# Substitutions in a minibinder against a bacterial YDG domain-containing protein

The target is a bacterial YDG domain-containing protein.

Target sequence: MHNVKRFPLSLKNLKPNDLLPWHLVKEVHKVRHGIYQKKGKLISLLTDFGEISPCYPDKKGDKGEVIFYTGAGRRGNQKLDCFNQALLNAIKSGHAVPLFRKIRIGCWQFLGFWRVVDGRYVFDENQNRMIWQFKLVKVDNPF

Starting binder sequence: MSDIYRAEINMNVAKDSVESVARKARMAIEEAGRAGAKRIEIKLPVKLPDGEVIAPTFRLPVGKPEQRVSALEDVLAVASQLKEAYGQ

Co-folded model of the target and the binder:
Amino acid sequence: MHNVKRFPLSLKNLKPNDLLPWHLVKEVHKVRHGIYQKKGKLISLLTDFGEISPCYPDKKGDKGEVIFYTGAGRRGNQKLDCFNQALLNAIKSGHAVPLFRKIRIGCWQFLGFWRVVDGRYVFDENQNRMIWQFKLVKVDNPF
Amino acid sequence: MSDIYRAEINMNVAKDSVESVARKARMAIEEAGRAGAKRIEIKLPVKLPDGEVIAPTFRLPVGKPEQRVSALEDVLAVASQLKEAYGQ
């Protein structure tokens, strides 16, 4: 599909599993970091389910209705930095955010809208470090 | 099938010291150890200065003595970070 979309991309028109080039994802997710936030409010998320970045072993659960999302921090015990604060804050606010999965360079899959419902600080035996782990649940109508 | 010891520690980020949270965590971790638990789950409701509550959960290995020492250090570090991030 070579249709050129205008700015801004309308999240209301996206369907789960739509494939998008990075320049369209970037209209929503305006940073290279996997967690986009402004002033402590979570806006959008990227994941590769640990396939490209194994230090972030995001996992699917419950037949695709749940995702366990890894916090920010490549090495060492993860800290409550601004990115992890935004995820933690999202539990309280309850708002949903779009999530995009990197399939390959330049190819992103829209996974729909997700709400952060829980945050845990857990020991990851594979990496021998503490990580933040956030439970995301799928939201069918975020608007 | 690990036994999980569950505890809850309230923190008022404006009023409580990190040391008071750490002391309560140490007591819970020690009790988990005496109970033979392999993991502790600590729910930490944090009251923010604006009255809102954020309640992160720790899930930490505690089955060995060195793990209990590390678990306490991790709770203390996160409590300190919460106080720095949300306390005034």

All structures and binding effects described here are predicted by computation, and none has been measured.

## 1. A85->T

A85->T alters a residue of binder helix 2 that rests against target Q85. The substitution pushes predicted binding sharply downward, and the starting design remains the current lead. The variant has no reliable bound pose, perhaps because a branched side chain does not fit where alanine does.

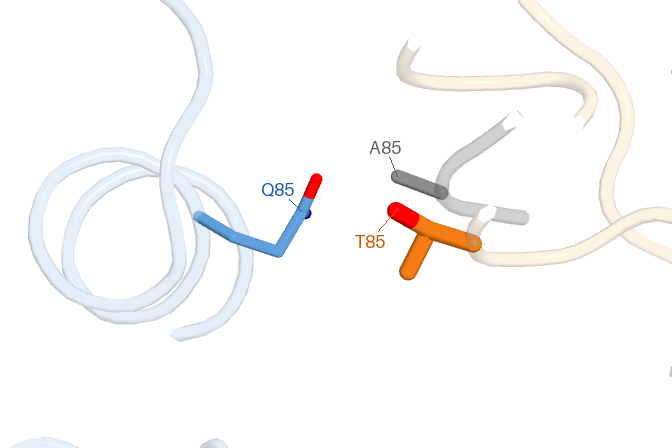
Binder A85->T beside target Q85, with the old side chain in gray, the new one in orange and target residues in blue. The close-ups each come from a single predicted structure, whose polar contacts are dashed; a bond that most other predictions lack is treated as absent in the text.

## 2. L82->A

L82->A shortens a helix 2 side chain that packs against target L80. The predicted call is a large reduction in binding. The binder can no longer be placed with confidence, which suggests that leucine supplies hydrophobic contact beyond the reach of a methyl group.

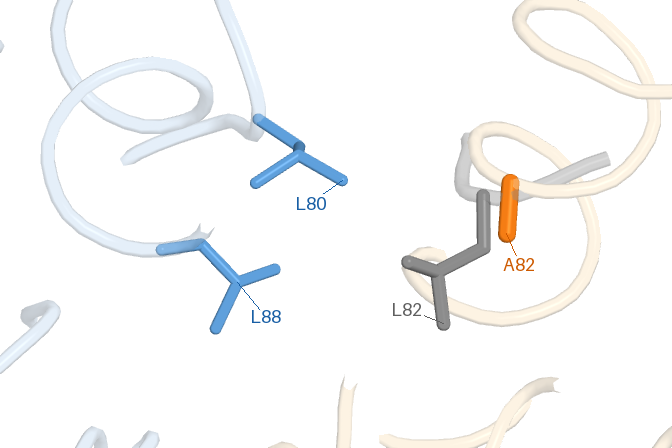
Binder L82->A, overlaid on the current lead's pose, with target L80 and L88.

## 3. P56->K, P61->L and D74->E

This variant combines P56->K, P61->L and D74->E. Binder loop residue P56 touches target W132, P61 in strand 5 touches target F123, and D74 in helix 2 hydrogen-bonds to target N77 and contacts target M130. On this prediction, the set would make binding much weaker. No dependable complex emerges, and the loss cannot be assigned to any one substitution.

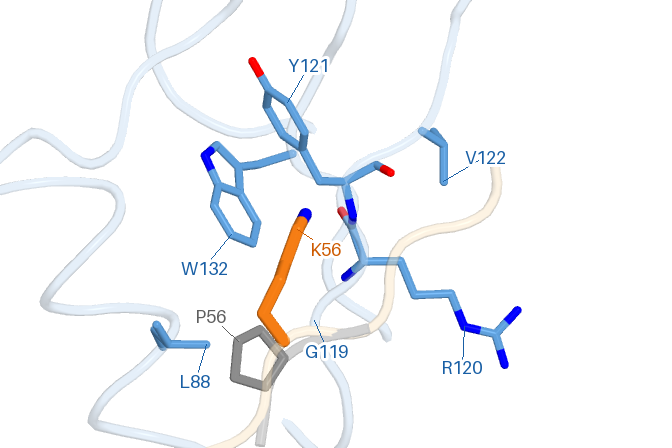
Binder P56->K, overlaid on the current lead's pose, with target L88, Y121, W132 and nearby residues.

## 4. Y86->E

Y86->E replaces the helix 2 tyrosine that hydrogen-bonds to target N89. Computed target engagement is greatly reduced relative to the current lead. The pose becomes uncertain. Glutamate can accept hydrogen bonds, but probably lacks the reach and packing surface of tyrosine.

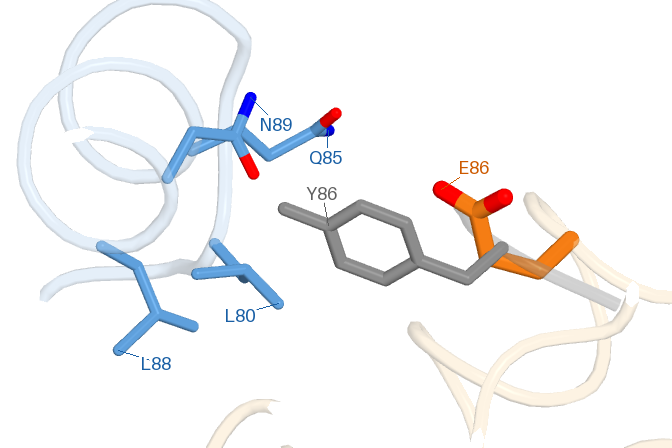
Binder Y86->E, overlaid on the current lead's pose, with target L80, Q85, L88 and N89.

## 5. A85->N

A85->N places an amide where the helix 2 alanine meets target Q85. It drives expected binding steeply downward, leaving no well-defined pose. Threonine and asparagine are both larger and more polar than alanine, so limited space is a plausible common explanation.

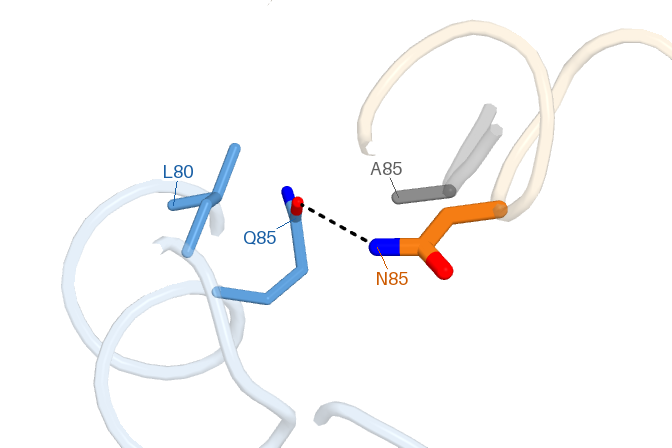
Binder A85->N with target L80 and Q85.

## 6. F58->Y

F58->Y adds a hydroxyl to the strand 5 ring that lies against target Y121. The prediction is that it greatly reduces binding. No trustworthy pose results, possibly because the hydroxyl would be buried without a hydrogen-bond partner. The starting design is still the current lead.

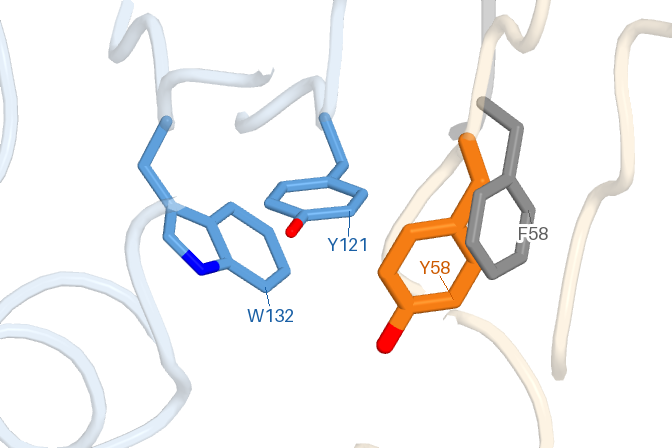
Binder F58->Y with target Y121 and W132.

## 7. R59->E

R59->E reverses a charge in binder strand 5, where the arginine shares a backbone hydrogen bond with target Y121 and sits near the positive target R120. As modelled, the substitution would make binding much stronger, and the variant becomes the current lead.

Binder E59 forms a salt bridge with target R120, touches target V122 and extends the backbone pairing to target F123. Elsewhere, binder T57 gains contact with target R120, while binder Q81 loses contact with target K79. Turning repulsion into attraction likely steadies the paired strands.

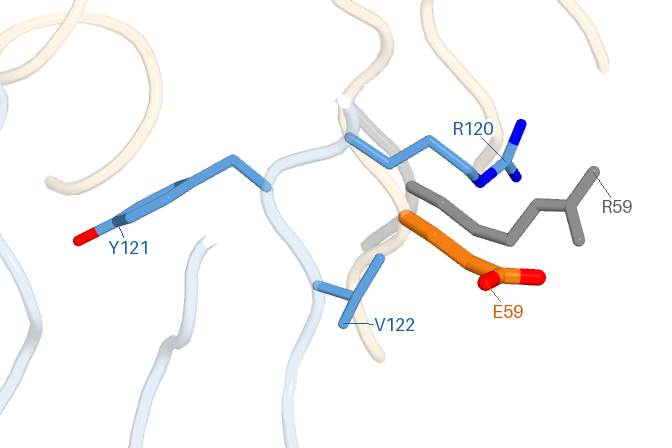
Binder R59->E with target R120, Y121 and V122.

## 8. Y86->F

Y86->F removes the hydroxyl from the helix 2 tyrosine, which both touches and hydrogen-bonds to target N89. Predicted engagement falls far below that of the current lead. The ring now contacts target Q85 instead, and binder D74 loses its hydrogen bond to target N77. The hydroxyl appears to anchor this end of the helix in a way that the ring alone cannot.

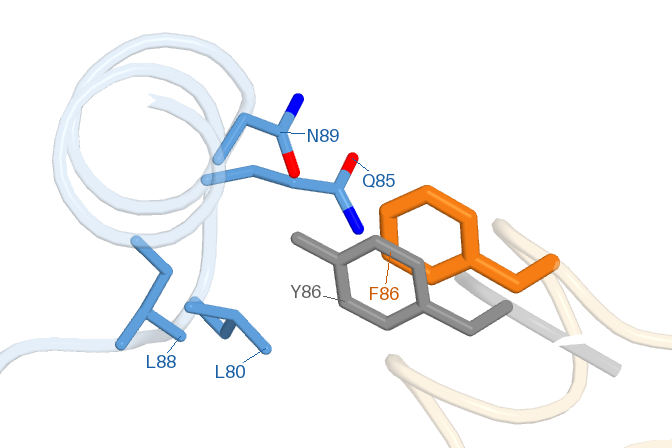
Binder Y86->F with target L80, Q85, L88 and N89.

## 9. F58->H

F58->H puts an imidazole in place of the strand 5 phenyl ring contacting target Y121. This sends computed binding sharply downward. Binder H58 still meets target Y121, and binder Q81 regains target K79, so the contacts do not explain the loss. As with tyrosine, added polarity may be costly here.

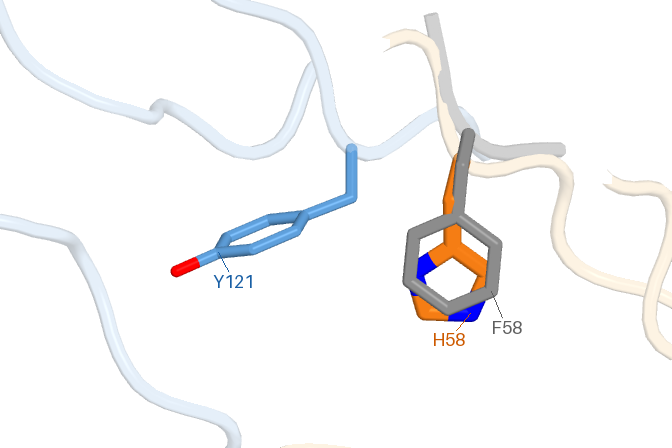
Binder F58->H with target Y121.

## 10. E52->K

E52->K reverses the charge of a strand 4 residue lying against target K92. The predicted call is much reduced binding. The new lysine still touches target K92, but binder D74 loses its hydrogen bond to target N77 and binder A85 parts from target Q85. Repulsion between the lysines may shift the binder enough to loosen helix 2.

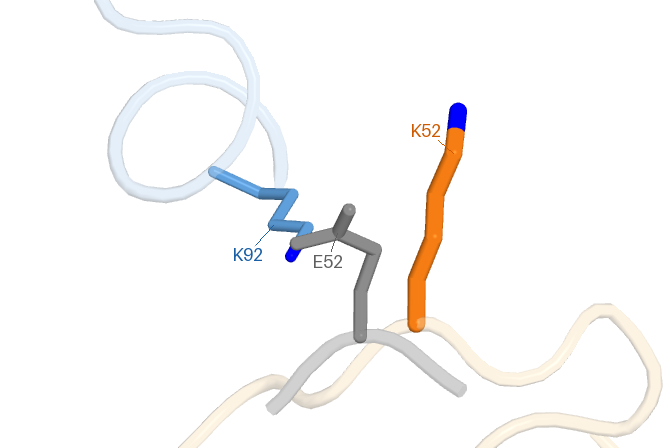
Binder E52->K with target K92.

## 11. E59->N

E59->N neutralizes and shortens the strand 5 glutamate, which forms a salt bridge with target R120, touches V122 and pairs with the backbone of target Y121 and F123. On this prediction, binding would be far weaker. No convincing pose is found, and loss of the salt bridge is a likely contributor.

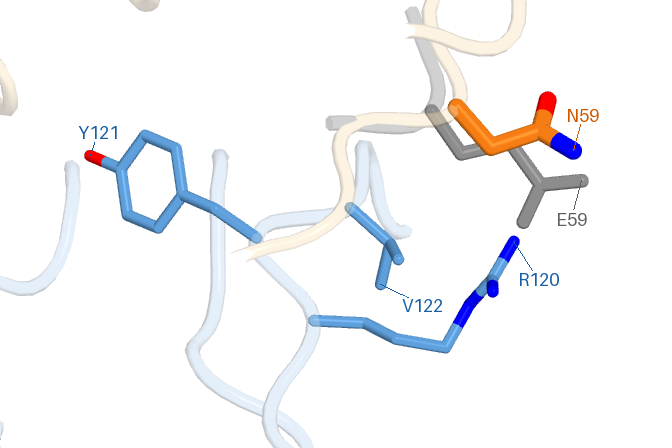
Binder E59->N, overlaid on the current lead's pose, with target R120, Y121 and V122.

## 12. E59->K

E59->K exchanges the same glutamate, the partner of target R120, for a positive residue. Modelled engagement is greatly reduced relative to the current lead, and the binder's placement is uncertain. A preference for negative charge fits these results, although it does not explain why the starting arginine retains a pose when lysine and asparagine do not.

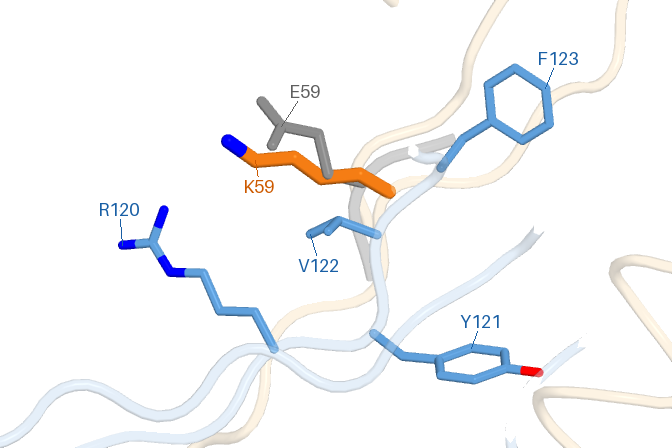
Binder E59->K with target R120, Y121, V122 and F123.

## 13. L60->D

L60->D introduces a carboxylate where the strand 5 leucine packs against target M130. It pushes predicted binding far downward. The complex is no longer well defined, probably because a charged group loses water beside methionine without gaining a suitable partner.

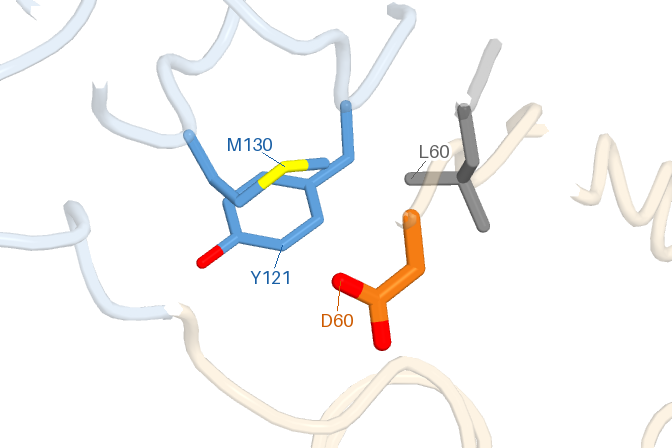
Binder L60->D with target Y121 and M130.

## 14. V78->I

V78->I adds a carbon to the helix 2 valine that contacts target Y121 and W132. The prediction is that it enhances binding, and I78 joins E59 in the current lead. Isoleucine keeps the same aromatic partners, and binder Q81 recovers its contact with target K79. The larger side chain plausibly fills the space against the rings more completely.

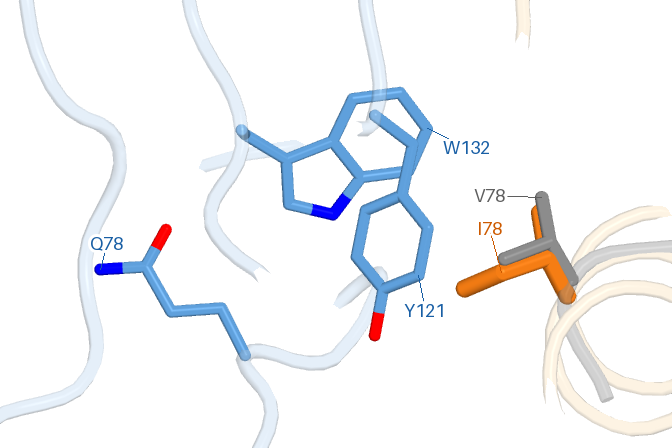
Binder V78->I with target Q78, Y121 and W132.

## 15. E41->W, E59->L and Y86->T

This variant carries E41->W, E59->L and Y86->T. Binder E41 in strand 2 and E59 in strand 5 form salt bridges with target R120, while Y86 in helix 2 hydrogen-bonds to target N89. As computed, the combination would make binding much weaker. It yields no reliable pose. Losing these polar interactions together is a likely cause, but their shares cannot be separated.

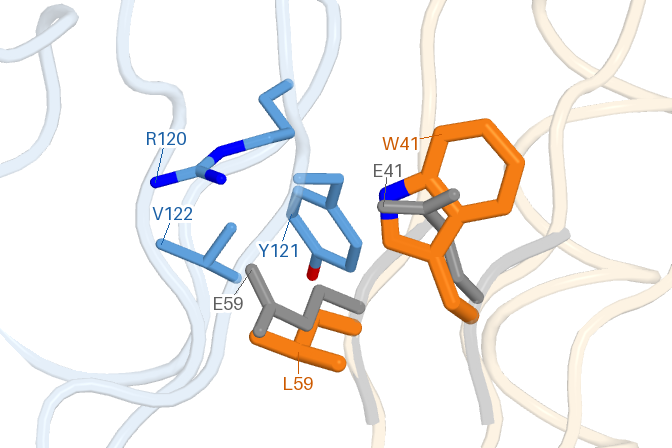
Binder E59->L and E41->W with target R120, Y121 and V122.

## 16. E52->D, F58->L and D74->H

This variant carries E52->D, F58->L and D74->H. Binder E52 in strand 4 touches target K92, F58 in strand 5 touches target Y121, and D74 in helix 2 contacts target M130 and hydrogen-bonds to target N77. Predicted engagement is improved relative to the current lead, and all three substitutions are carried forward.

Binder D52 adds a salt bridge to its contact with target K92, and binder L58 stays against target Y121. Binder H74 keeps target M130 but makes no hydrogen bond to target N77. The new charge pair may help, although no substitution is tested alone.

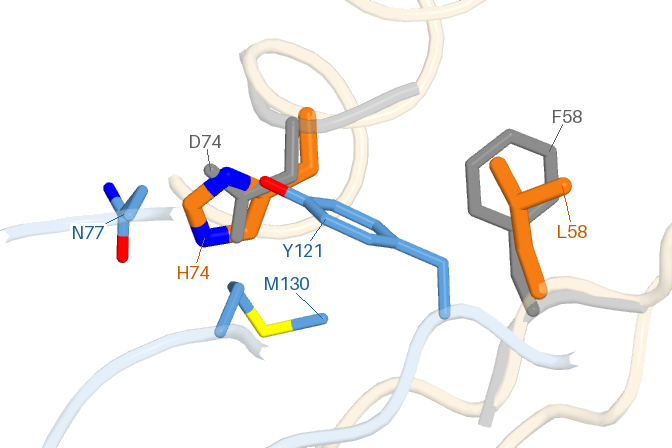
Binder D74->H and F58->L with target N77, Y121 and M130.

## 17. N10->D

N10->D adds a negative charge at a binder loop position with no persistent target contact. It leaves expected binding essentially where it is, and the current lead is retained. Aspartate likewise finds no lasting partner, consistent with a position outside the interface.

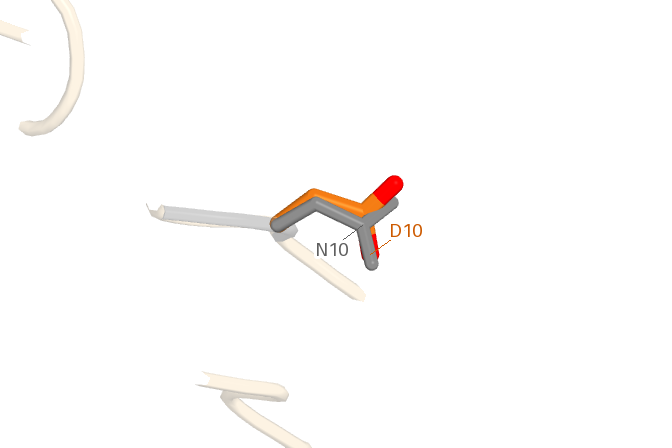
Binder N10->D, with no target residue near enough to be drawn.

## 18. E59->T, H74->L and Q81->W

E59->T, H74->L and Q81->W are made together. In the current lead, binder E59 in strand 5 pairs with the backbone of target Y121 and touches target V122, although its salt bridge is no longer evident. In helix 2, H74 contacts target M130, while Q81 lies against target K79 and L80 and hydrogen-bonds to the latter's backbone.

The predicted call is a large reduction in binding, with no credible pose. Removing the negative charge near target R120 or the glutamine's hydrogen bond could contribute, but the individual effects are unresolved.

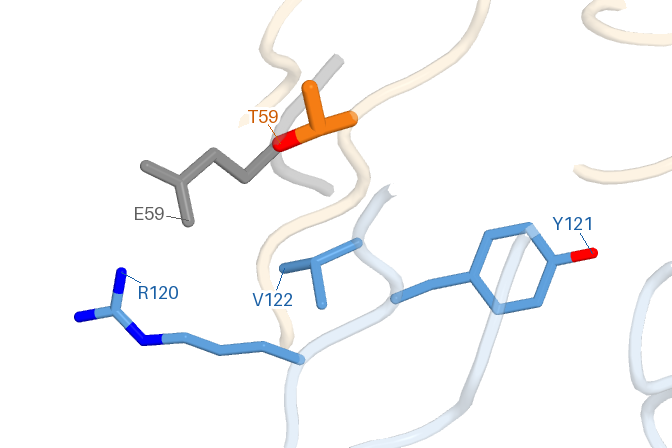
Binder E59->T, overlaid on the current lead's pose, with target R120, Y121 and V122.

## 19. E41->D, L58->S and H74->N

E41->D, L58->S and H74->N are made together. Binder E41 in strand 2 forms a salt bridge with target R120, L58 in strand 5 contacts target Y121, and H74 in helix 2 contacts target M130. On this prediction, binding would be far weaker, so the current lead stands.

Binder D41 has no stable target contact, and S58 only grazes target Y121. Binder D50 loses a salt bridge with target K92, and binder T57 loses contact with target R120. Binder N74 keeps target M130 and hydrogen-bonds to target N77, while binder E59 regains backbone pairing with target F123. The added hydrogen bonds apparently do not offset the lost packing and charge pairs.

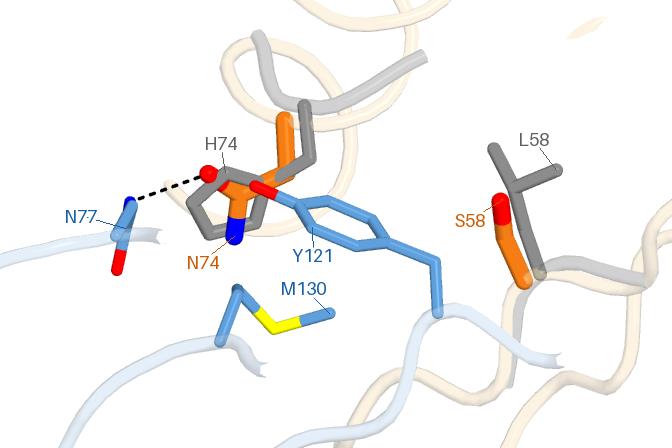
Binder H74->N and L58->S with target N77, Y121 and M130.

## Final design and target preferences

The best design is variant 16, which differs from the start by E52->D, F58->L, R59->E, D74->H and V78->I. Its predicted binding is far better than that of the starting design, and its interface is modelled with confidence.

Final binder sequence: MSDIYRAEINMNVAKDSVESVARKARMAIEEAGRAGAKRIEIKLPVKLPDGDVIAPTLELPVGKPEQRVSALEHVLAIASQLKEAYGQ

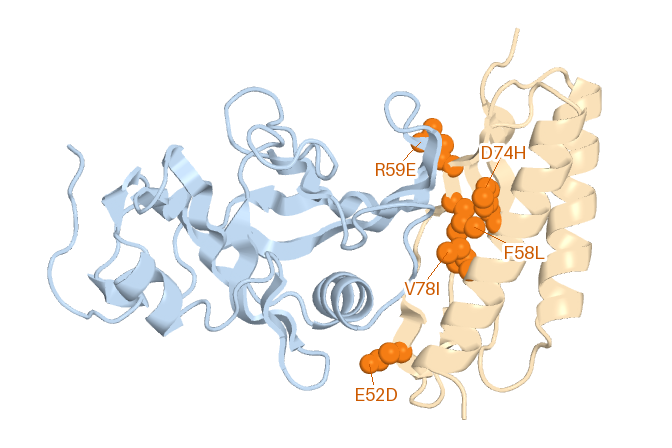
The whole final complex, with the target in pale blue, the binder in pale orange and side chains that differ from the start as orange spheres.

The predictions favor a binder strand that pairs, through positions 57 and 59, with the backbone of target G119 and Y121. They also favor acidic side chains near the target's positive charges: glutamates at binder 41 and 59 near target R120, and aspartates at binder 50 and 52 near target K92. Positive residues at 52 or 59 are disfavored.

Nonpolar packing carries much of the remaining interface. Binder P56, L60, P61 and L82 meet target W132, M130, F123 and L80, respectively, and binder I54 meets target L88. Against target Y121, the predictions favor leucine or phenylalanine at binder 58 and isoleucine over valine at 78. Along helix 2, they favor a small alanine at 85 and a tyrosine at 86 whose hydroxyl reaches target N89. Binder Q81 bonds to the target backbone and H74 touches target M130, though neither position is varied alone. The changes to avoid, on these predictions, are added polarity at binder 58, a carboxylate at 60, truncation at 82, added bulk at 85 and loss of the tyrosine at 86.